Nanobody design against a Micromonospora DivIVA domain-containing protein

The site on this DivIVA domain-containing protein from Micromonospora posed a problem of mixed chemistry. Its short strands and loops interleaved hydrophobic side chains, which favor burial, with arginines and a lysine, which need water or polar partners. Structures and outcomes here were all computed, with no measurement of binding behind them.

Target sequence: MPVDALPNFTIVLRGYDPAQVDAVVRRAAEARVSTDPAQRSAVLSELSNTRLLVKFRGYDRSQVDDYLRQVTNLLR

Starting nanobody (VHH), 120 residues: QVQLQESGGGLVQAGGSLRLSCAASGRTSSVTDMAWFRQTPGKEREFVAAIDLKSGSTLYADSVKGRLTISRGNAKNTVSLQMNVLKPDDTAVYYCAAISASRDNDRFYWGQGTQVTVSS

A model of the two together, with the target as the first chain:
Amino acid sequence: MPVDALPNFTIVLRGYDPAQVDAVVRRAAEARVSTDPAQRSAVLSELSNTRLLVKFRGYDRSQVDDYLRQVTNLLR
Amino acid sequence: QVQLQESGGGLVQAGGSLRLSCAASGRTSSVTDMAWFRQTPGKEREFVAAIDLKSGSTLYADSVKGRLTISRGNAKNTVSLQMNVLKPDDTAVYYCAAISASRDNDRFYWGQGTQVTVSS
């Protein structure tokens, strides 16, 4: 069963750039269902180094942080 | 440092229209977003509208959807707020705001504000 449901983050003031978050979340979701160890390792490295821009219109920062933390734990 | 200058405020009858402008100057190369806020005496500043200067993506407060429109102006780092079907409740000081693209800092810059007064 594919895990193809992407998180639905709330749009708020002073949130993370939606474009950056969407890209990282997509790659993390793909890595989570992948059996390729290189893909999982690459995404783990990306997650540990990612710095998301703050925008007036953006995703709720705590929602994004929580999701990325959970996915990081699952990929390890 | 970024400086913001609003213009276009004034007195208008209910149902009327106004167009506000804001121009950013100074070290603007890192400014990514601009927004409008408004404030009535004794209340906190209220978000009105925001726009991403690169993509044009917008966000509006529910109270103003369909009546107020933020857009990028003709000049660089300029935004405008078209205000239609104005109501007495829209009376406020309108502030322009900008955010710098700083990954480690949450930097906001504020203009001095322009008064909008909507009479019955």

Numbering ran sequentially along each chain, without an antibody scheme. Residues belong to the binder unless marked as the target's. In the starting model, D33, A35, F37, A50, A97, I99 and F108 surrounded target F56, while F37 and F47 met target L13. Each round made replacements in the template, the best design up to that point.

Round 1. M34->V + D52->W + T58->W + F108->K appeared in the prediction to impair binding. In the template, D52 in CDR2 formed a salt bridge with target K55, and F108 in CDR3 lay against target R14 and F56. Tryptophan removed that acid, and lysine may have been repelled by the arginine. M34 and T58 had only grazed the target. The variant had no reliable pose, and the template was kept.

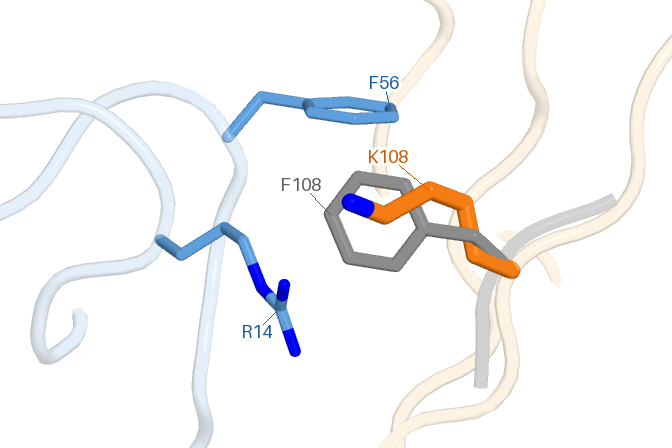
F108->K overlaid on the earlier pose near target R14 and F56, with the old side chain gray, the new one orange and target residues blue. These views use one predicted model apiece and draw its polar contacts as dashes; the description keeps to bonds found in a majority of the models.

Round 2. For A101->S + R103->G + R107->I + F108->D, all in CDR3, predicted binding was on par with the template's. A101 and R107 had no stable contacts, but R103 had rested on target R51. Losing that arginine and the F108 ring carried no evident net cost, which the contacts could not explain because the new pose was uncertain. The template stayed.

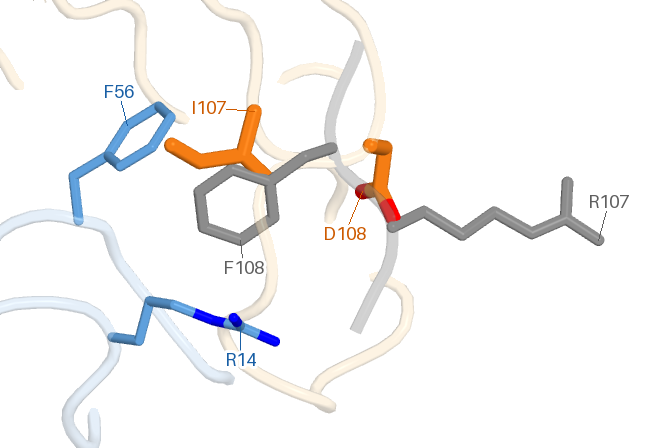
F108->D and R107->I overlaid on the earlier pose, with target R14 and F56.

Round 3. Variant D33->Y + T58->N + R103->F showed a loss in computed affinity. D33 in CDR1 had packed against target K55 and F56, paired with the lysine's charge and hydrogen-bonded to the F56 backbone. A bulky, neutral tyrosine probably could not do all this, although no dependable pose emerged and the other replacements may have contributed.

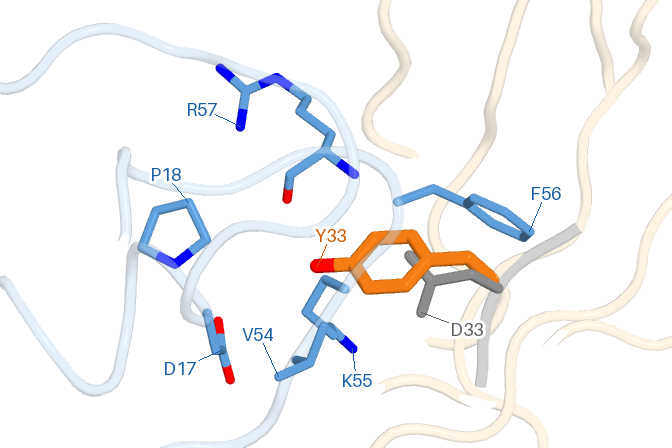
D33->Y overlaid on the earlier pose near target K55, F56 and R57.

Round 4. With D33->Y + A35->L, the binder was predicted to underperform the template. Both CDR1 positions had bordered target F56. Besides removing the aspartate's polar bonds, the pair added bulk that may have crowded the ring, but the variant could not be placed with confidence.

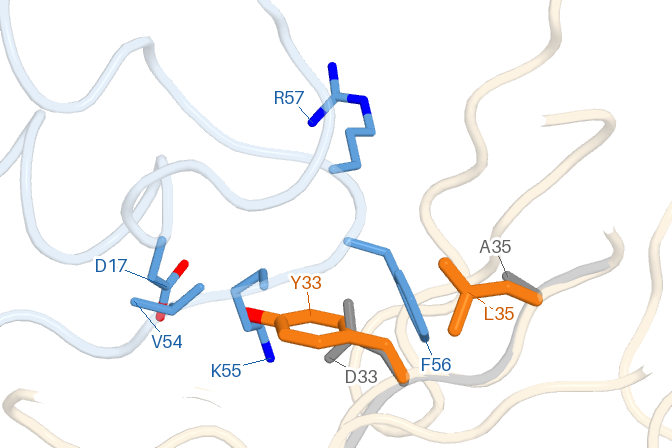
D33->Y and A35->L overlaid on the earlier pose around target K55 and F56.

Round 5. D33->L + T58->E + R103->E + F108->Y made for a worse binder in the model. Leucine was close to aspartate in size but could offer neither the salt bridge to target K55 nor the side-chain hydrogen bond. This hinted that position 33 needed polarity as well as fit, though four replacements and an unresolved pose left the cause open.

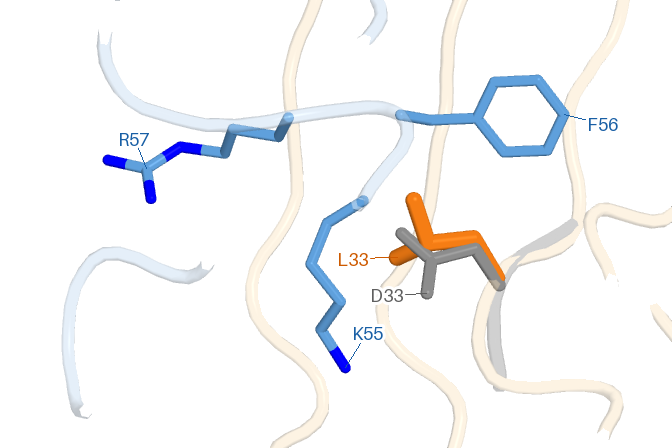
D33->L overlaid on the earlier pose beside target K55, F56 and R57.

Round 6. On the predictions, D52->W + F108->V was a loss for binding. As in round 1, the acid facing target K55 was gone, and valine offered less surface to target R14 and F56. No pose was convincing. Since F108 had been replaced without net cost in round 2, position 52 was the likelier cause.

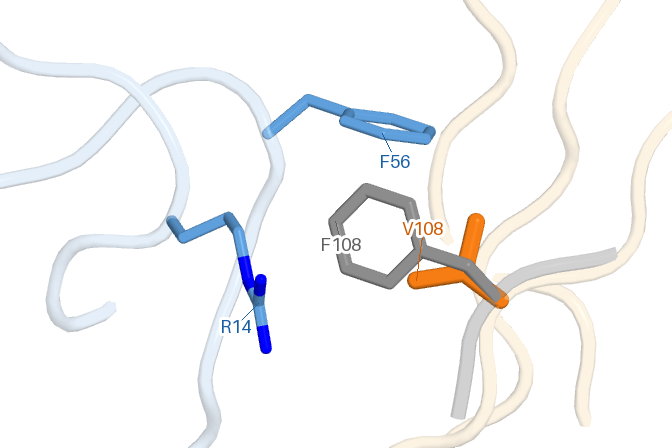
F108->V overlaid on the earlier pose next to target R14 and F56.

Round 7. L59->Q + F108->D appeared to have no effect on predicted binding. L59 in CDR2 had leaned on target R57. An aspartate near target R14 might have offset the lost packing, but without a trustworthy pose this remained a guess. The starting design was still the template.

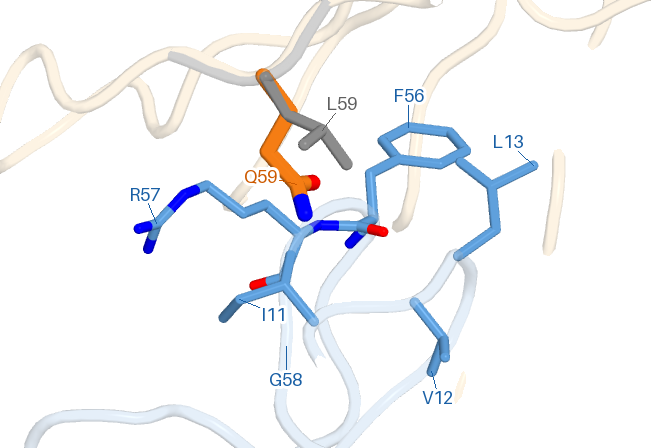
L59->Q overlaid on the earlier pose near target I11, V12, L13 and R57.

Round 8. For I99->V + D106->E, both in CDR3, modelled binding was stronger than the template's. I99 had touched target V54, K55 and F56, whereas valine kept only F56. D106 had formed salt bridges with target R14 and R61; the longer glutamate instead hydrogen-bonded to the target V54 backbone, still packing on that residue. S57 gained contact with target R57, and L59 with target V12 and L13, while F108 left target R14. The benefit may have come from this resettling. Both replacements were carried forward.

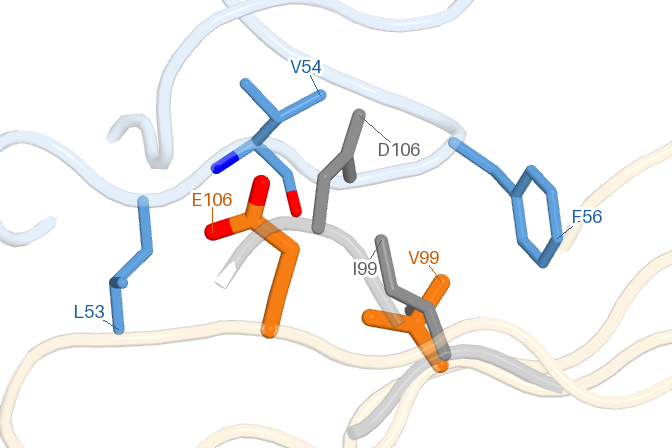
D106->E and I99->V near target L53, V54 and F56, with the old binder laid onto the new pose.

Round 9. Variant M34->I + A35->W + D52->E + F108->D showed a large loss in predicted affinity and had no reliable pose. Tryptophan at 35 plausibly filled space that target F56 needed. Glutamate at 52 kept the charge facing target K55 but changed its reach, and the ring at 108 no longer covered target F56.

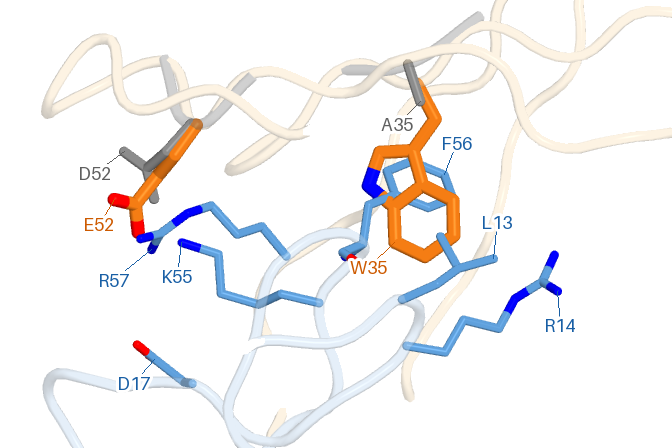
A35->W and D52->E overlaid on the earlier pose around target L13, K55 and F56.

Round 10. With S57->D + A98->V + A101->S + F108->D, the binder was predicted to outperform the template. D57 added a salt bridge to its packing on target R57, and D108 traded contact with target F56 for a salt bridge to target R14. Position 101, previously just brushing target L53, made a backbone-to-backbone hydrogen bond with target V54; position 98 remained marginal. E106 regained target R61 but lost its backbone bond, V99 reached target K55, and L59 left target V12. Charge pairing was a plausible reason, though no replacement was isolated. All four entered the template.

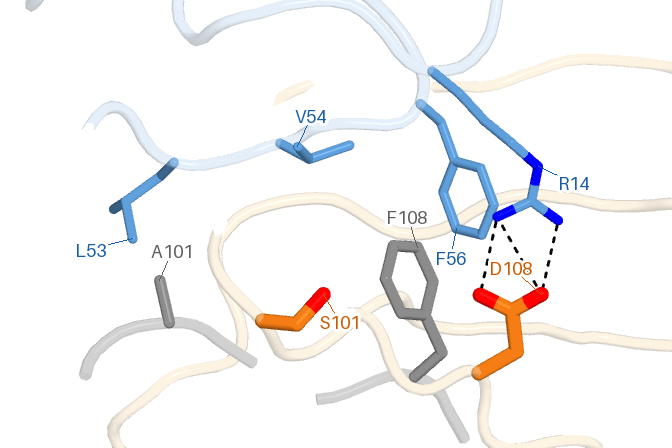
F108->D and A101->S with target R14, L53, V54 and F56.

Round 11. L59->F + S101->I + R103->T + D108->R made for a much worse binder in the calculation, with an uncertain pose. Arginine at 108 put a positive charge where aspartate had paired with target R14. Threonine could hardly preserve R103's contacts, by then packing on target Y16 and a salt bridge with target D65. The bulkier residues at 59 and 101 may also have disturbed contacts with target R57 and V54.

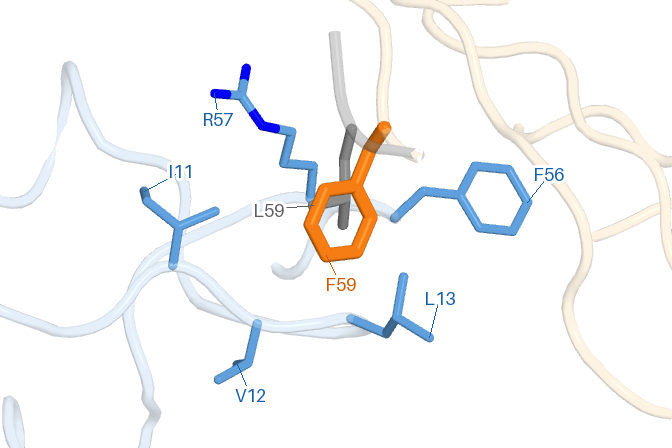
L59->F beside target I11, V12, L13, F56 and R57.

Round 12. In the modelling, A35->P + D57->E + R103->K was a large loss for binding. The last two replacements preserved the charges facing target R57 and D65, while altering their geometry. Proline removed a backbone hydrogen-bond donor and may have distorted the strand beneath target F56, although no firm pose was available to show this.

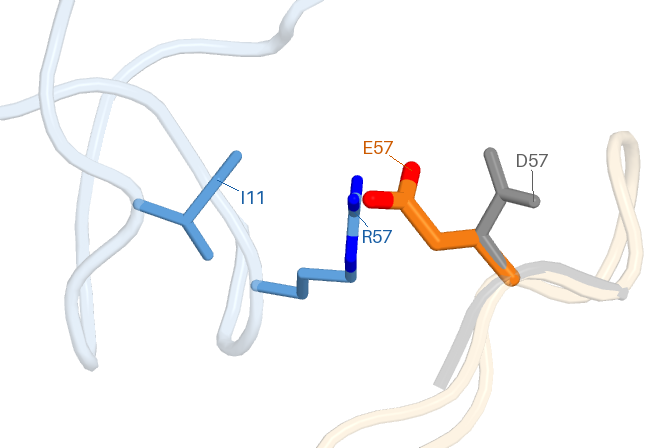
D57->E overlaid on the earlier pose near target I11 and R57.

Round 13. D52->E + D57->S + S101->G + E106->R appeared to impair predicted binding severely. E106 had been pairing with target R14 and R61, so arginine there probably brought repulsion. Serine gave up the salt bridge to target R57, and glycine may have loosened the backbone bonded to target V54. Glutamate at 52 extended an acid that bridged to target K55 but also lay near the like-charged target D17. The pose was unresolved.

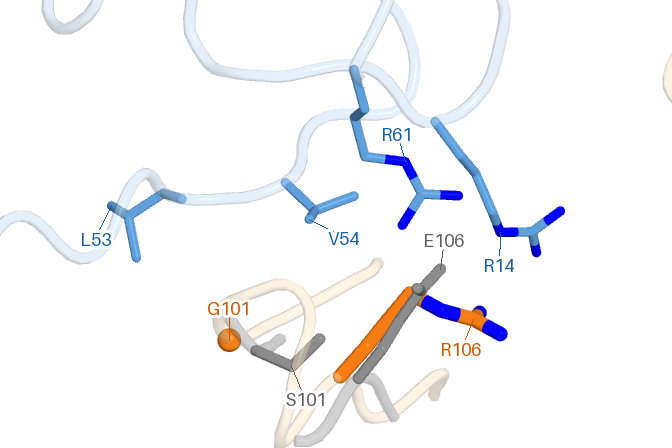
E106->R and S101->G with target R14, L53, V54 and R61.

Round 14. For D33->M + A35->F + V98->F + D108->E, computed binding was far weaker than the template's, and no pose was dependable. Methionine could not reproduce D33's hydrogen bonds to the backbone of target F56 and R57. Two new rings near target F56 probably crowded it, and glutamate lengthened the acid paired with target R14.

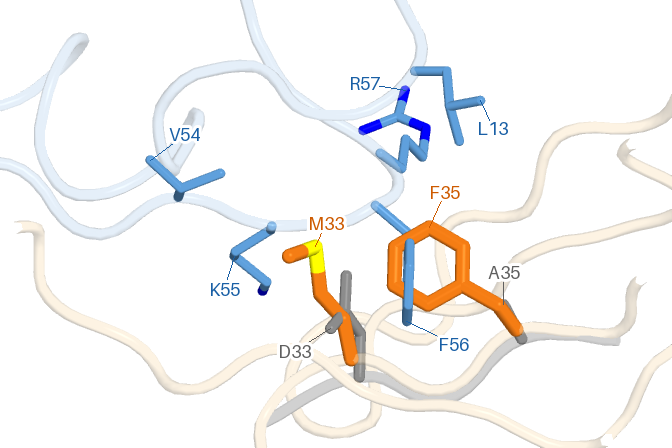
D33->M and A35->F overlaid on the earlier pose around target K55, F56 and R57.

Round 15. Variant T32->M + V98->A + D104->Y showed a gain in predicted affinity. T32 in CDR1 had scarcely reached target K55, whereas the longer methionine packed against both that lysine and target L53. Position 104, previously without a stable contact, made a hydrogen bond with target R51 involving backbone. Position 98 returned to alanine and still only skimmed target F56. L59 regained target V12, while the salt bridges from D57 to target R57 and E106 to target R61 disappeared. The added contacts seemed to outweigh these losses, and all three replacements were kept.

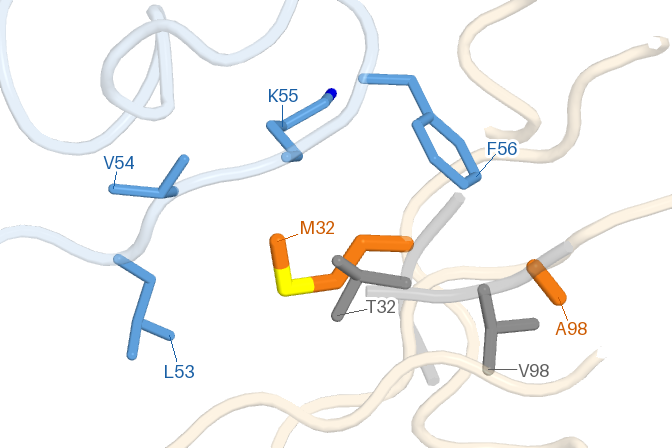
T32->M and V98->A near target L53, V54, K55 and F56.

Round 16. With D33->H + A35->S + S101->N + E106->F, the binder was predicted to fall far short of the template. Histidine likely disrupted D33's bonds to the target backbone, serine put a hydroxyl against target F56, and phenylalanine replaced the acid resting on target V54. S101 had by then only brushed target L53. The pose was too uncertain to separate these effects.

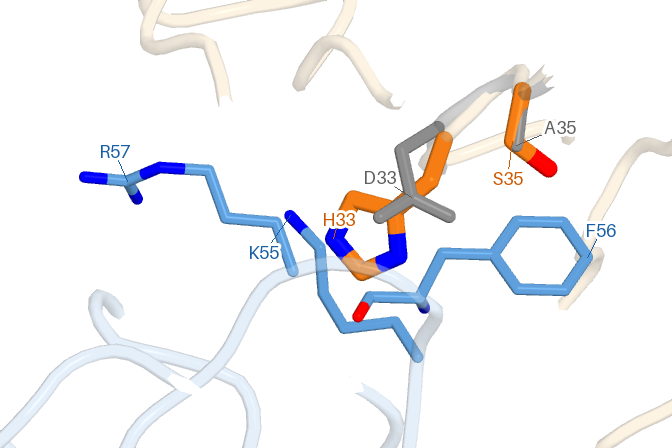
D33->H and A35->S overlaid on the earlier pose beside target K55, F56 and R57.

Round 17. N105->F + D108->S made for a much worse predicted binder, without a reliable pose. N105 in CDR3 had only grazed target R51 and L53, while D108 had formed a salt bridge with target R14. Losing that pair was the simpler explanation, although the new ring could also have reshaped the loop.

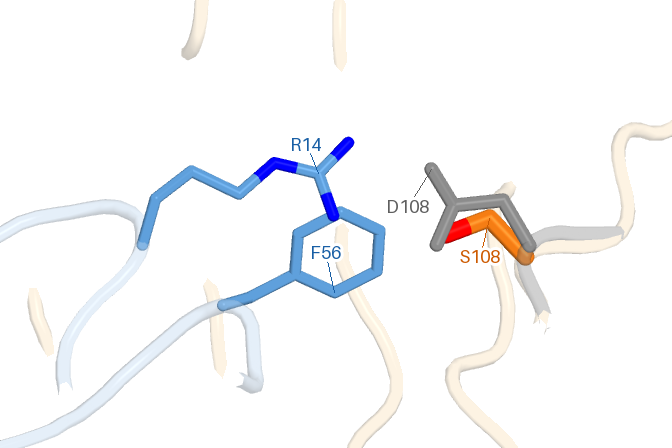
D108->S overlaid on the earlier pose near target R14 and F56.

Round 18. On the predictions, M34->I + L59->W was a large loss for binding. Position 34 remained at the edge of target F56. Tryptophan kept leucine's contacts with target I11, V12, L13 and R57 and added F56. However, D57's packing on target R57 was lost, as were the backbone hydrogen bonds linking T58 to target R57 and Y104 to target R51. The larger ring may have displaced its neighbors, though M34->I could not be excluded as a cause.

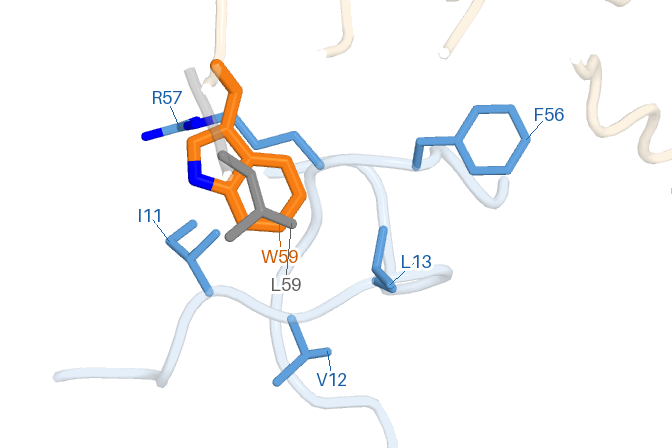
L59->W against target I11, V12, L13, F56 and R57.

The best design came from round 15 and carried T32->M + S57->D + I99->V + A101->S + D104->Y + D106->E + F108->D relative to the start. It was predicted to bind far better than the starting nanobody, with moderate confidence in its interface.

Final sequence: QVQLQESGGGLVQAGGSLRLSCAASGRTSSVMDMAWFRQTPGKEREFVAAIDLKSGDTLYADSVKGRLTISRGNAKNTVSLQMNVLKPDDTAVYYCAAVSSSRYNERDYWGQGTQVTVSS

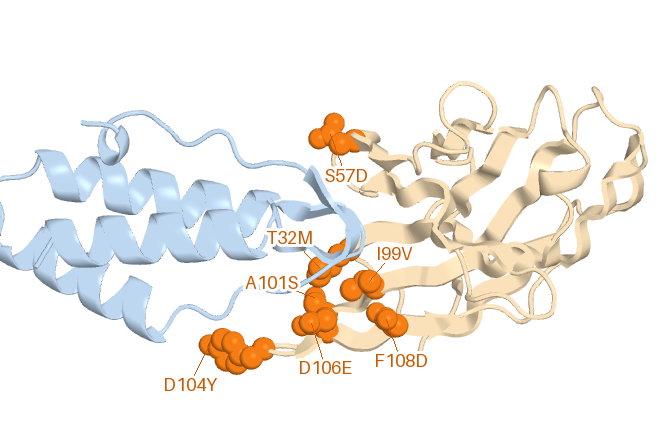
The final complex, with the target pale blue, the binder pale orange and side chains that differ from the start as orange spheres.

The predictions favored a close-fitting pocket for target F56, lined by small A35, A97 and V99 and by framework F37. They also favored hydrophobic cover from F47 and L59 over the target strand from I11 to L13, and from M32 over target L53 and K55. Around this core they favored short acids: D33 bonded to the target backbone, D52 paired with target K55 and, in the later templates, D108 paired with target R14. D57 and E106 added packing, though their salt bridges came and went, and T58 and Y104 added backbone hydrogen bonds.

The changes to avoid, on these predictions, were replacing D33, A35 or D52, placing positive charges at 106 or 108, and putting aromatic bulk at 59. Every replacement was tested alongside others, so these preferences remained inferences.